# Tuning a minibinder against a carboxypeptidase regulatory-like domain

The surface this binder covers is made mostly of loops, where exposed backbone and small residues lie among greasy side chains and a few charges. It belongs to a carboxypeptidase regulatory-like domain-containing protein from an Alphaproteobacteria bacterium. All the structures and binding effects here come from computation, and none has been measured.

The target: MKFWYLAVAAIALGTAIGFAWPAAADPLPMDSPVTLNGVDTVCTGIGSAQDDPRWKSYPVRVEFSNGGSQYLAGAHVKLRSGATEIASFDCSGSWVLFRLKPGTYTIGATLTEQQTSGERSATFSPPASGQKRVVIQFPLPPNR

The 82-residue starting binder: DEELRRRFREAQERFRYYLRLIKERIEIEEDPERRERLRKYVRYGYREFGFNPDGLPFVSRAQLEVLERFVKELEEELRRAQ

In silico complex, binder last:
């Protein structure tokens, strides 16, 4: 008799949490401030725009570079506070500027149109005054 | 893909040419404000692309557009120096 053997009611509540490559977000306009969930944000950093005096007032400057001294352009960016994603966007420039309240944040970046670089990230806190550079380096071959 | 690589090579050649002209103009420019502006463009090129344009890290549409935009800035700055 097999009655007592049928008590296998497996409730598989397992949700496959797959993180596929993020869908393309709307690219930010270059050199033009926007507000994303209450955060003033700028995608910039190309050529003479590096010296635009408007950028000096931003407490945080995220830079994308290789392992040397060269800037890279074109990243998908995610900004988080703890588990909360504050902003997600594409930037075609080499810099992202943020005006952030005090706290600890994580920035993640993935090169757009790059096959194997993977996501790179950094954790930072905005300074009380001045501008902090947050450099995201992608391990690319050295410029020779 | 093939077109992106061709455009990148053309932009690299123009970048090298115009950056060299900027450096030569710095040596003879008598206006200190213009001379300093020309020196800034050399620093921008170094920070963006290094001084070996054949060794740029990779080709993408975003990097090509940045390079082409910068080449246009160099050309316009050279024209103003006349």
């Amino acid at each position: 008799m097999k009655f007592w053997y049928l008590a296998v009611a497996a409730i598989a509540l397992g949700t496959a949490i797959g993180f596929a490559w993020p869908a393309a977000a709307d690219p930010l306009p270059m050199d033009s401030p926007v507000t994303l969930n209450g955060v003033d944000t700028v995608c910039t950093g190309i050529g003479s725009a590096q010296d635009d005096p408007r950028w000096k007032s931003y407490p945080v400057r995220v830079e994308f570079s290789n392992g040397g001294s060269q800037y890279l352009a074109g990243a998908h960016v995610k900004l988080r506070s703890g588990a909360t994603e504050i902003a997600s966007f594409d930037c075609s420039g080499s810099w992202v500027l943020f005006r952030l309240k005090p706290g600890t944040y994580t920035i993640g970046a993935t090169l757009t149109e790059q096959q194997t670089s993977g996501e790179r990230s950094a954790t930072f806190s905005p300074p009380a005054s001045g501008q902090k550079r947050v450099v995201i380096q992608f391990p690319l071959p050295p410029n020779r | 893909d093939e077109e992106l690589r061709r455009r990148f090579r053309e932009a690299q050649e123009r970048f090298r040419y115009y950056l060299r002209l900027i450096k030569e103009r710095i040596e003879i420019e008598e206006d200190p404000e213009r001379r300093e502006r020309l020196r800034k463009y050399v620093r921008y090129g170094y920070r963006e692309f290094g001084f070996n344009p054949d060794g740029l890290p990779f080709v993408s549409r975003a990097q090509l557009e940045v390079l082409e935009r910068f080449v246009k800035e160099l050309e316009e700055e050279l024209r103003r120096a006349q």

Initially, the binder's second helix lies along target Gly47 to Asp51 and Tyr71. A binder loop reaches target Leu111 and Leu140, and the third helix spans target Glu113, Ile46, Asp31 and Ser48. Each step is compared with the working design, the best version so far.

## Step 1: V66A

With V66A, predicted affinity is much higher. Binder Val66, in the third helix, rests against target Ile46. Alanine keeps that contact, and binder Gln63 now reaches target Ala73. The smaller side chain probably lets the helix settle closer. Ala66 enters the working design.

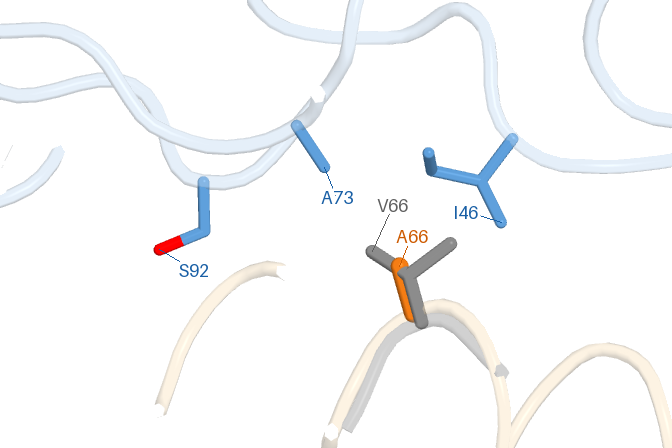
V66A near target Ile46, Ala73 and Ser92, with the old side chain gray, the new one orange and target residues blue. Here and below, any dashes link polar atoms that lie close in one sampled model; the text goes by what most predictions agree on, which may be fewer bonds.

## Step 2: F58L

F58L leaves predicted affinity about level. In the binder's loop, Phe58 touches target Leu111 and Gln114, while leucine reaches only Gln114. The ring's contact with Leu111 appears dispensable, but the change brings no gain, so Phe58 stays.

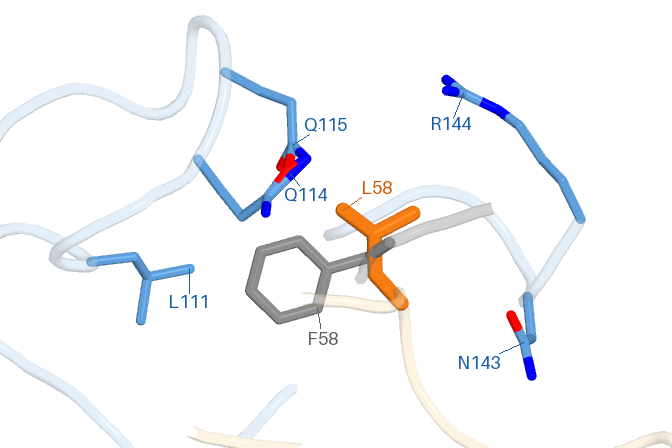
F58L with target Leu111, Gln114, Gln115, Asn143 and Arg144.

## Step 3: Y44K, R47P and L56E

Together, Y44K, R47P and L56E are expected to make a far weaker binder. In the second helix, Lys44 loses tyrosine's hold on target Gly47, Ser48, Gln50 and Asp51. Binder Arg47 hydrogen-bonds to target Ser69 and Tyr71, including a backbone-to-backbone bond with Tyr71, whereas proline only grazes Tyr71. In the loop, Glu56 gives up leucine's contact with target Pro141.

The binder shifts, and its Glu48 loses target Ile46, Gly47 and Gln50. Proline lacks a backbone NH and tends to disrupt helices, making it a plausible culprit, but the effects cannot be separated. All three changes are dropped.

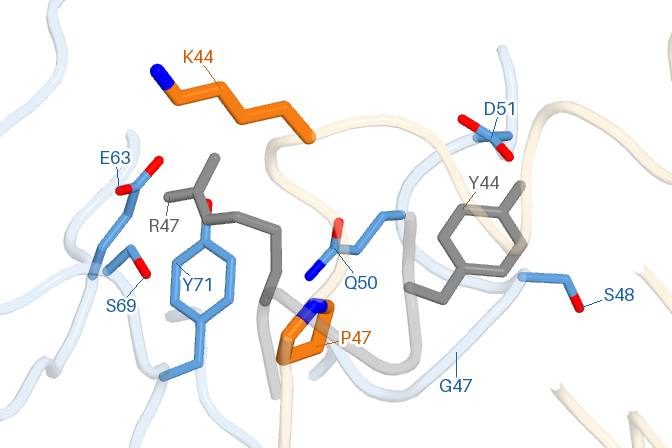
R47P and Y44K with target Gly47, Ser48, Gln50, Asp51, Ser69 and Tyr71.

## Step 4: A66E

A66E is computed to be highly unfavorable. Alanine sits against target Ile46, but with glutamate the binder has no reliable placement, so its contacts are unknown. A longer, charged side chain likely fits poorly in a spot where alanine is preferred even to valine. Ala66 remains.

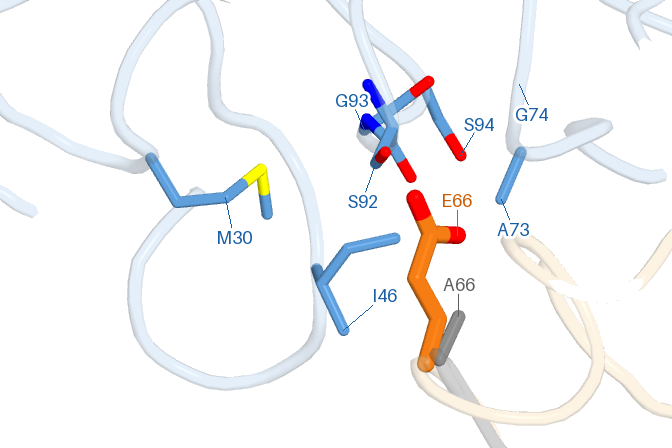
A66E laid onto the earlier design's pose, near target Met30, Ile46, Ala73 and Ser94.

## Step 5: Y44L

The Y44L variant underperforms in silico. Binder Tyr44 covers target Gly47, Ser48, Gln50 and Asp51, hydrogen-bonding to the aspartate. Leucine retains only Gly47 and Gln50. Its short, branched shape may suit this shallow stretch less well, and the tyrosine is kept.

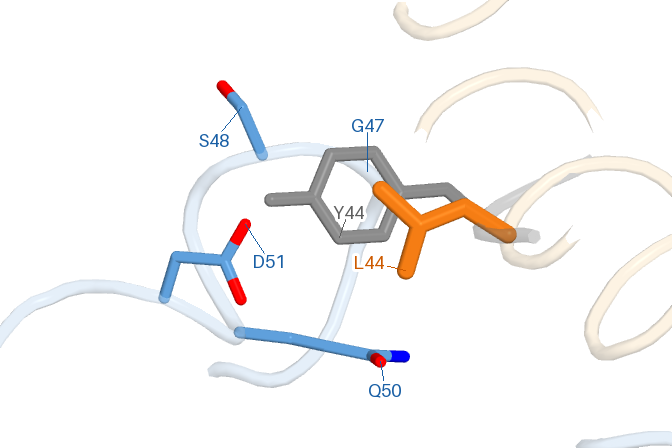
Y44L against target Gly47, Ser48, Gln50 and Asp51.

## Step 6: Y44M

Y44M is computed to be roughly neutral. Methionine keeps only target Gly47 from tyrosine's footprint, while binder Phe58 picks up target Leu140. Since methionine also lacks the bond to Asp51, losing that bond cannot alone explain leucine's result. Flexibility may help, though the contacts don't settle it. The working design is unchanged.

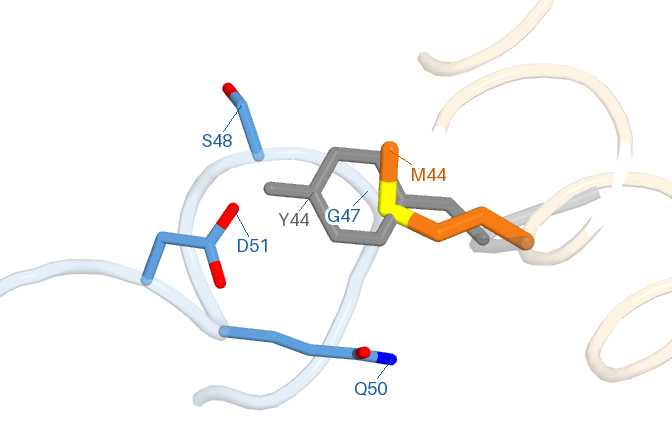
Y44M beside target Gly47, Ser48, Gln50 and Asp51.

## Step 7: E48H

E48H is expected to give a stronger binder. Glu48, in the second helix, touches target Ile46 and Tyr71 and hydrogen-bonds to Gln50 and the Gly47 backbone. Histidine keeps Ile46, Tyr71 and Gln50, trades the Gly47 bond for one to the Gly45 backbone, and bonds to Ser94. Its own backbone also bonds to target Gln70.

A largely neutral side chain that both donates and accepts hydrogen bonds may be easier to bury here than a carboxylate. His48 is carried forward.

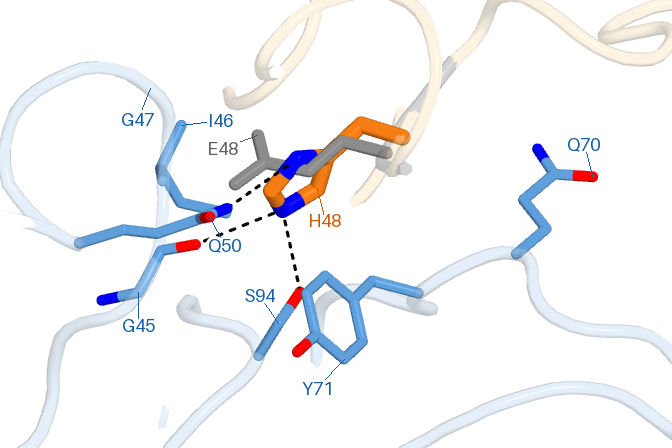
E48H among target Gly45, Ile46, Gly47, Gln50, Gln70, Tyr71 and Ser94.

## Step 8: R7L

Predicted affinity is lower with R7L. This position lies in the binder's first helix, and neither side chain has a lasting contact with the target. The interface offers no explanation, though an effect on the binder's own fold or charge is possible. Arg7 stays.

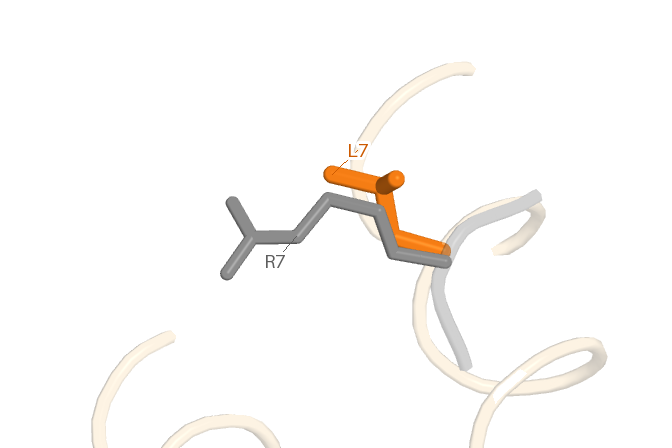
R7L, with no target residue close enough to be drawn.

## Step 9: R47Q

In silico, R47Q performs about as well as the working design. Like arginine, glutamine hydrogen-bonds to target Gln50, leans on Tyr71 and pairs backbone to backbone with it. Elsewhere, binder Lys40 gains a salt bridge to target Asp51, and binder Arg69 loses target Ile46. Position 47 seems not to need a charge when these contacts survive. The change is not adopted.

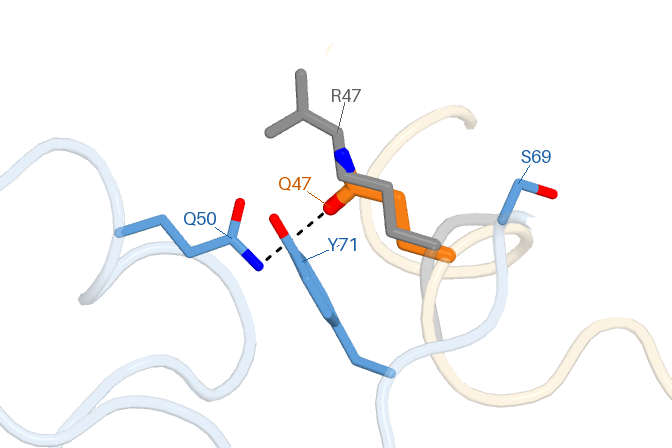
R47Q with target Gln50, Ser69 and Tyr71.

## Step 10: F58H

F58H makes little difference to predicted affinity. In the current working design, binder Phe58 touches target Gln114, and histidine adds Leu111. As with leucine at this position, contact with Leu111 seems to count for little. Phenylalanine remains.

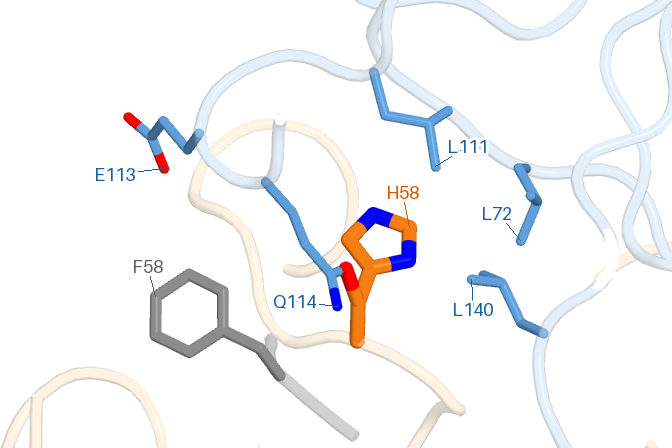
F58H near target Leu72, Leu111, Glu113, Gln114 and Leu140.

## Step 11: H48Q, P57V and S60T

The combination of H48Q, P57V and S60T is expected to bind about as well as the working design. Gln48 preserves the bonds to target Gln70 and Ser94 but loses Gly45, Ile46, Gln50 and Tyr71. In the loop, Val57 only brushes target Leu140, which proline rests against, along with Pro141 and Asn143. At the start of the third helix, Thr60 meets target Glu113 just as serine does.

Binder Arg47 also ends up near the like-charged target Arg133. A neutral polar residue may suffice at position 48, although opposing effects could be cancelling. None of the changes is kept.

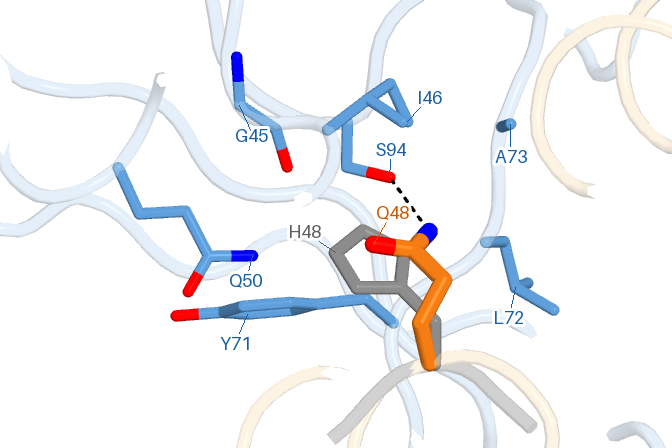
H48Q with target Gly45, Ile46, Gln50, Tyr71 and Ser94.

## Step 12: R69E

R69E sends predicted affinity sharply lower. From the third helix, Arg69 forms a salt bridge with target Asp31 and lies against Ile46. Glutamate holds neither and is probably repelled by the aspartate. The working design keeps its arginine.

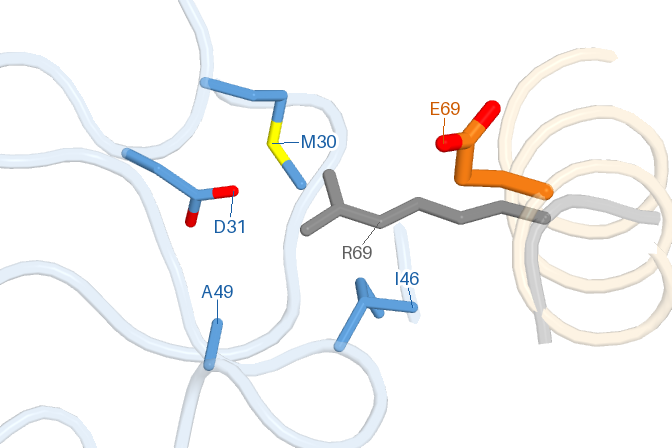
R69E near target Met30, Asp31, Ile46 and Ala49.

## Step 13: F51H

F51H is computed to have no clear effect. Binder Phe51, in the loop, only skims target Ser69 and Gln70, and histidine makes no persistent contact. There was apparently little to lose, and Phe51 stays.

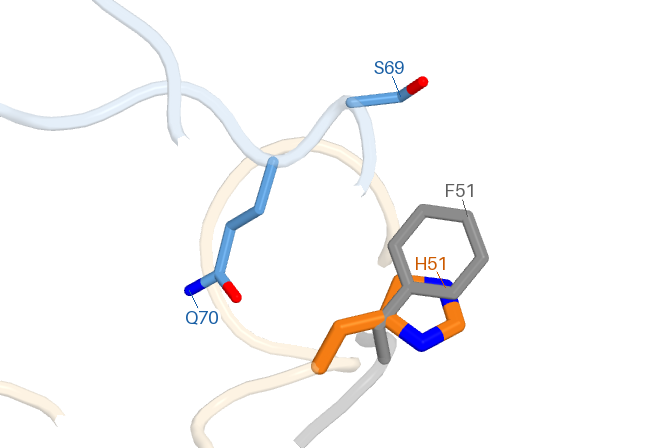
F51H beside target Ser69 and Gln70.

## Step 14: F51M, A62W and E73Y

The variant with F51M, A62W and E73Y underperforms by a wide margin in silico. No dependable binding arrangement emerges, so only the old contacts offer clues. Binder Phe51 is peripheral. In the third helix, Ala62 sits just within reach of target Ala73, Gly74 and Ser92, and Glu73 hydrogen-bonds to the side chain and backbone of target Ser48.

Tryptophan may be too bulky, and tyrosine may break the Ser48 bonds, but neither is tested alone. The set is discarded.

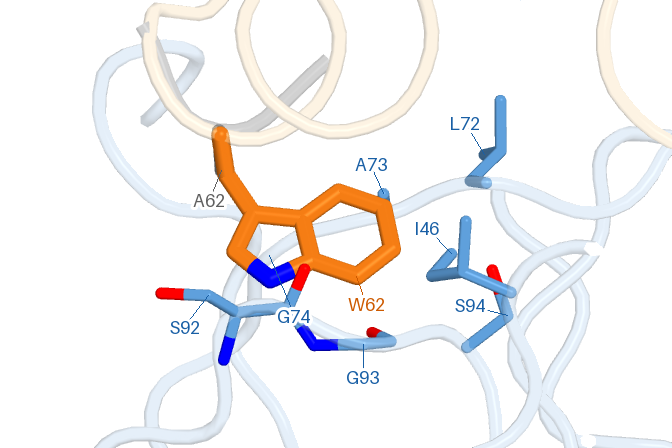
A62W laid onto the earlier design's pose, near target Ile46, Ala73, Gly74 and Ser92.

## Step 15: Y46R, F58Y and V59N

Y46R, F58Y and V59N together outperform the working design in silico. Position 46, in the second helix, has no stable target contact before or after. In the loop, Tyr58 keeps target Gln114 and adds Leu140, Pro141 and Asn143, bonding to the last through its own backbone.

Where binder Val59 had no lasting partner, asparagine hydrogen-bonds to the backbones of target Ala73, Gly74, Thr112 and Glu113. It also bonds to the Thr112 side chain and nestles against Leu111 and Glu113. A small amide is well suited to such exposed backbone.

The binder shifts: its Arg47 gains a bond to the target Ser69 backbone while nearing Arg133, its Ser60 backbone bonds to target Glu113, and its His48 releases target Gly45. The new loop contacts plausibly explain the gain, but no single change can be credited. All three are carried forward.

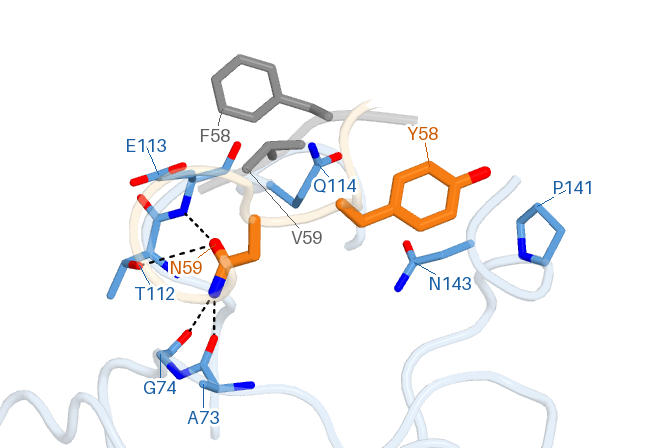
F58Y and V59N with target Ala73, Gly74, Thr112, Glu113, Gln114, Pro141 and Asn143.

## Step 16: Y44R

Y44R is expected to be a weaker binder. Arginine touches target Gly47 and Gln50, bonds to Gln50 and forms a salt bridge with Asp51, as binder Lys40 now does too. Tyrosine's contact with target Ser48 is lost, but methionine lost it harmlessly, so the contacts leave the result unexplained. Burying a charge here may cost more than the bridge returns. Tyr44 stays.

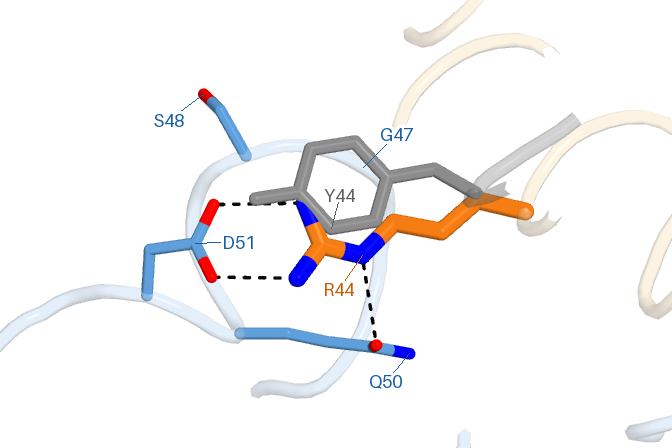
Y44R against target Gly47, Ser48, Gln50 and Asp51.

## The final design

The best design comes from step 15 and carries Y46R, E48H, F58Y, V59N and V66A. Its predicted affinity is much higher than the starting binder's, and its interface is modelled with confidence.

Its sequence: DEELRRRFREAQERFRYYLRLIKERIEIEEDPERRERLRKYVRYGRRHFGFNPDGLPYNSRAQLEALERFVKELEEELRRAQ

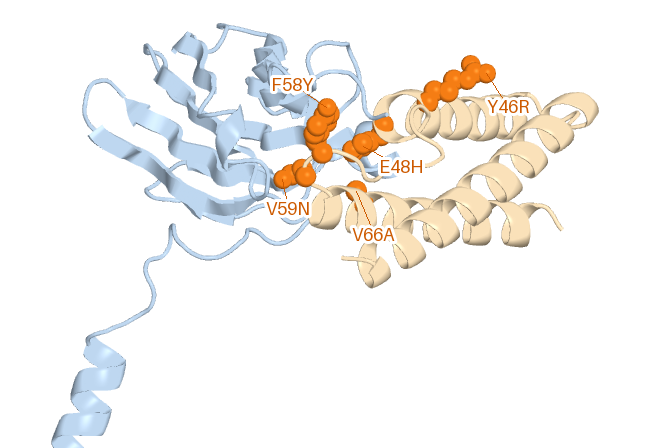
The final complex, with the target pale blue, the binder pale orange and side chains that differ from the start as orange spheres.

## What this target wants from a binder

On the third helix, the predictions favor a very small side chain at binder position 66, against target Ile46, and arginine at 69, facing target Asp31. Glutamate at either is strongly disfavored. Keeping Ala62 small and Glu73 bonded to target Ser48 looks prudent, though they were only changed together.

On the second helix, they favor tyrosine at 44 along target Gly47 to Asp51, with methionine tolerated and leucine and arginine best avoided. Position 47 takes arginine or glutamine, both pairing with the target Tyr71 backbone, while proline is suspect. Position 48 prefers histidine to glutamate, and glutamine may also serve.

In the binder's loop, positions 51 and 58 are fairly forgiving. The favored version pairs Tyr58 with an Asn59 that bonds to the target's exposed backbone, a benefit computed only alongside Arg46. Distant positions also need care, since replacing binder Arg7 with leucine lowers predicted affinity without either residue holding the target.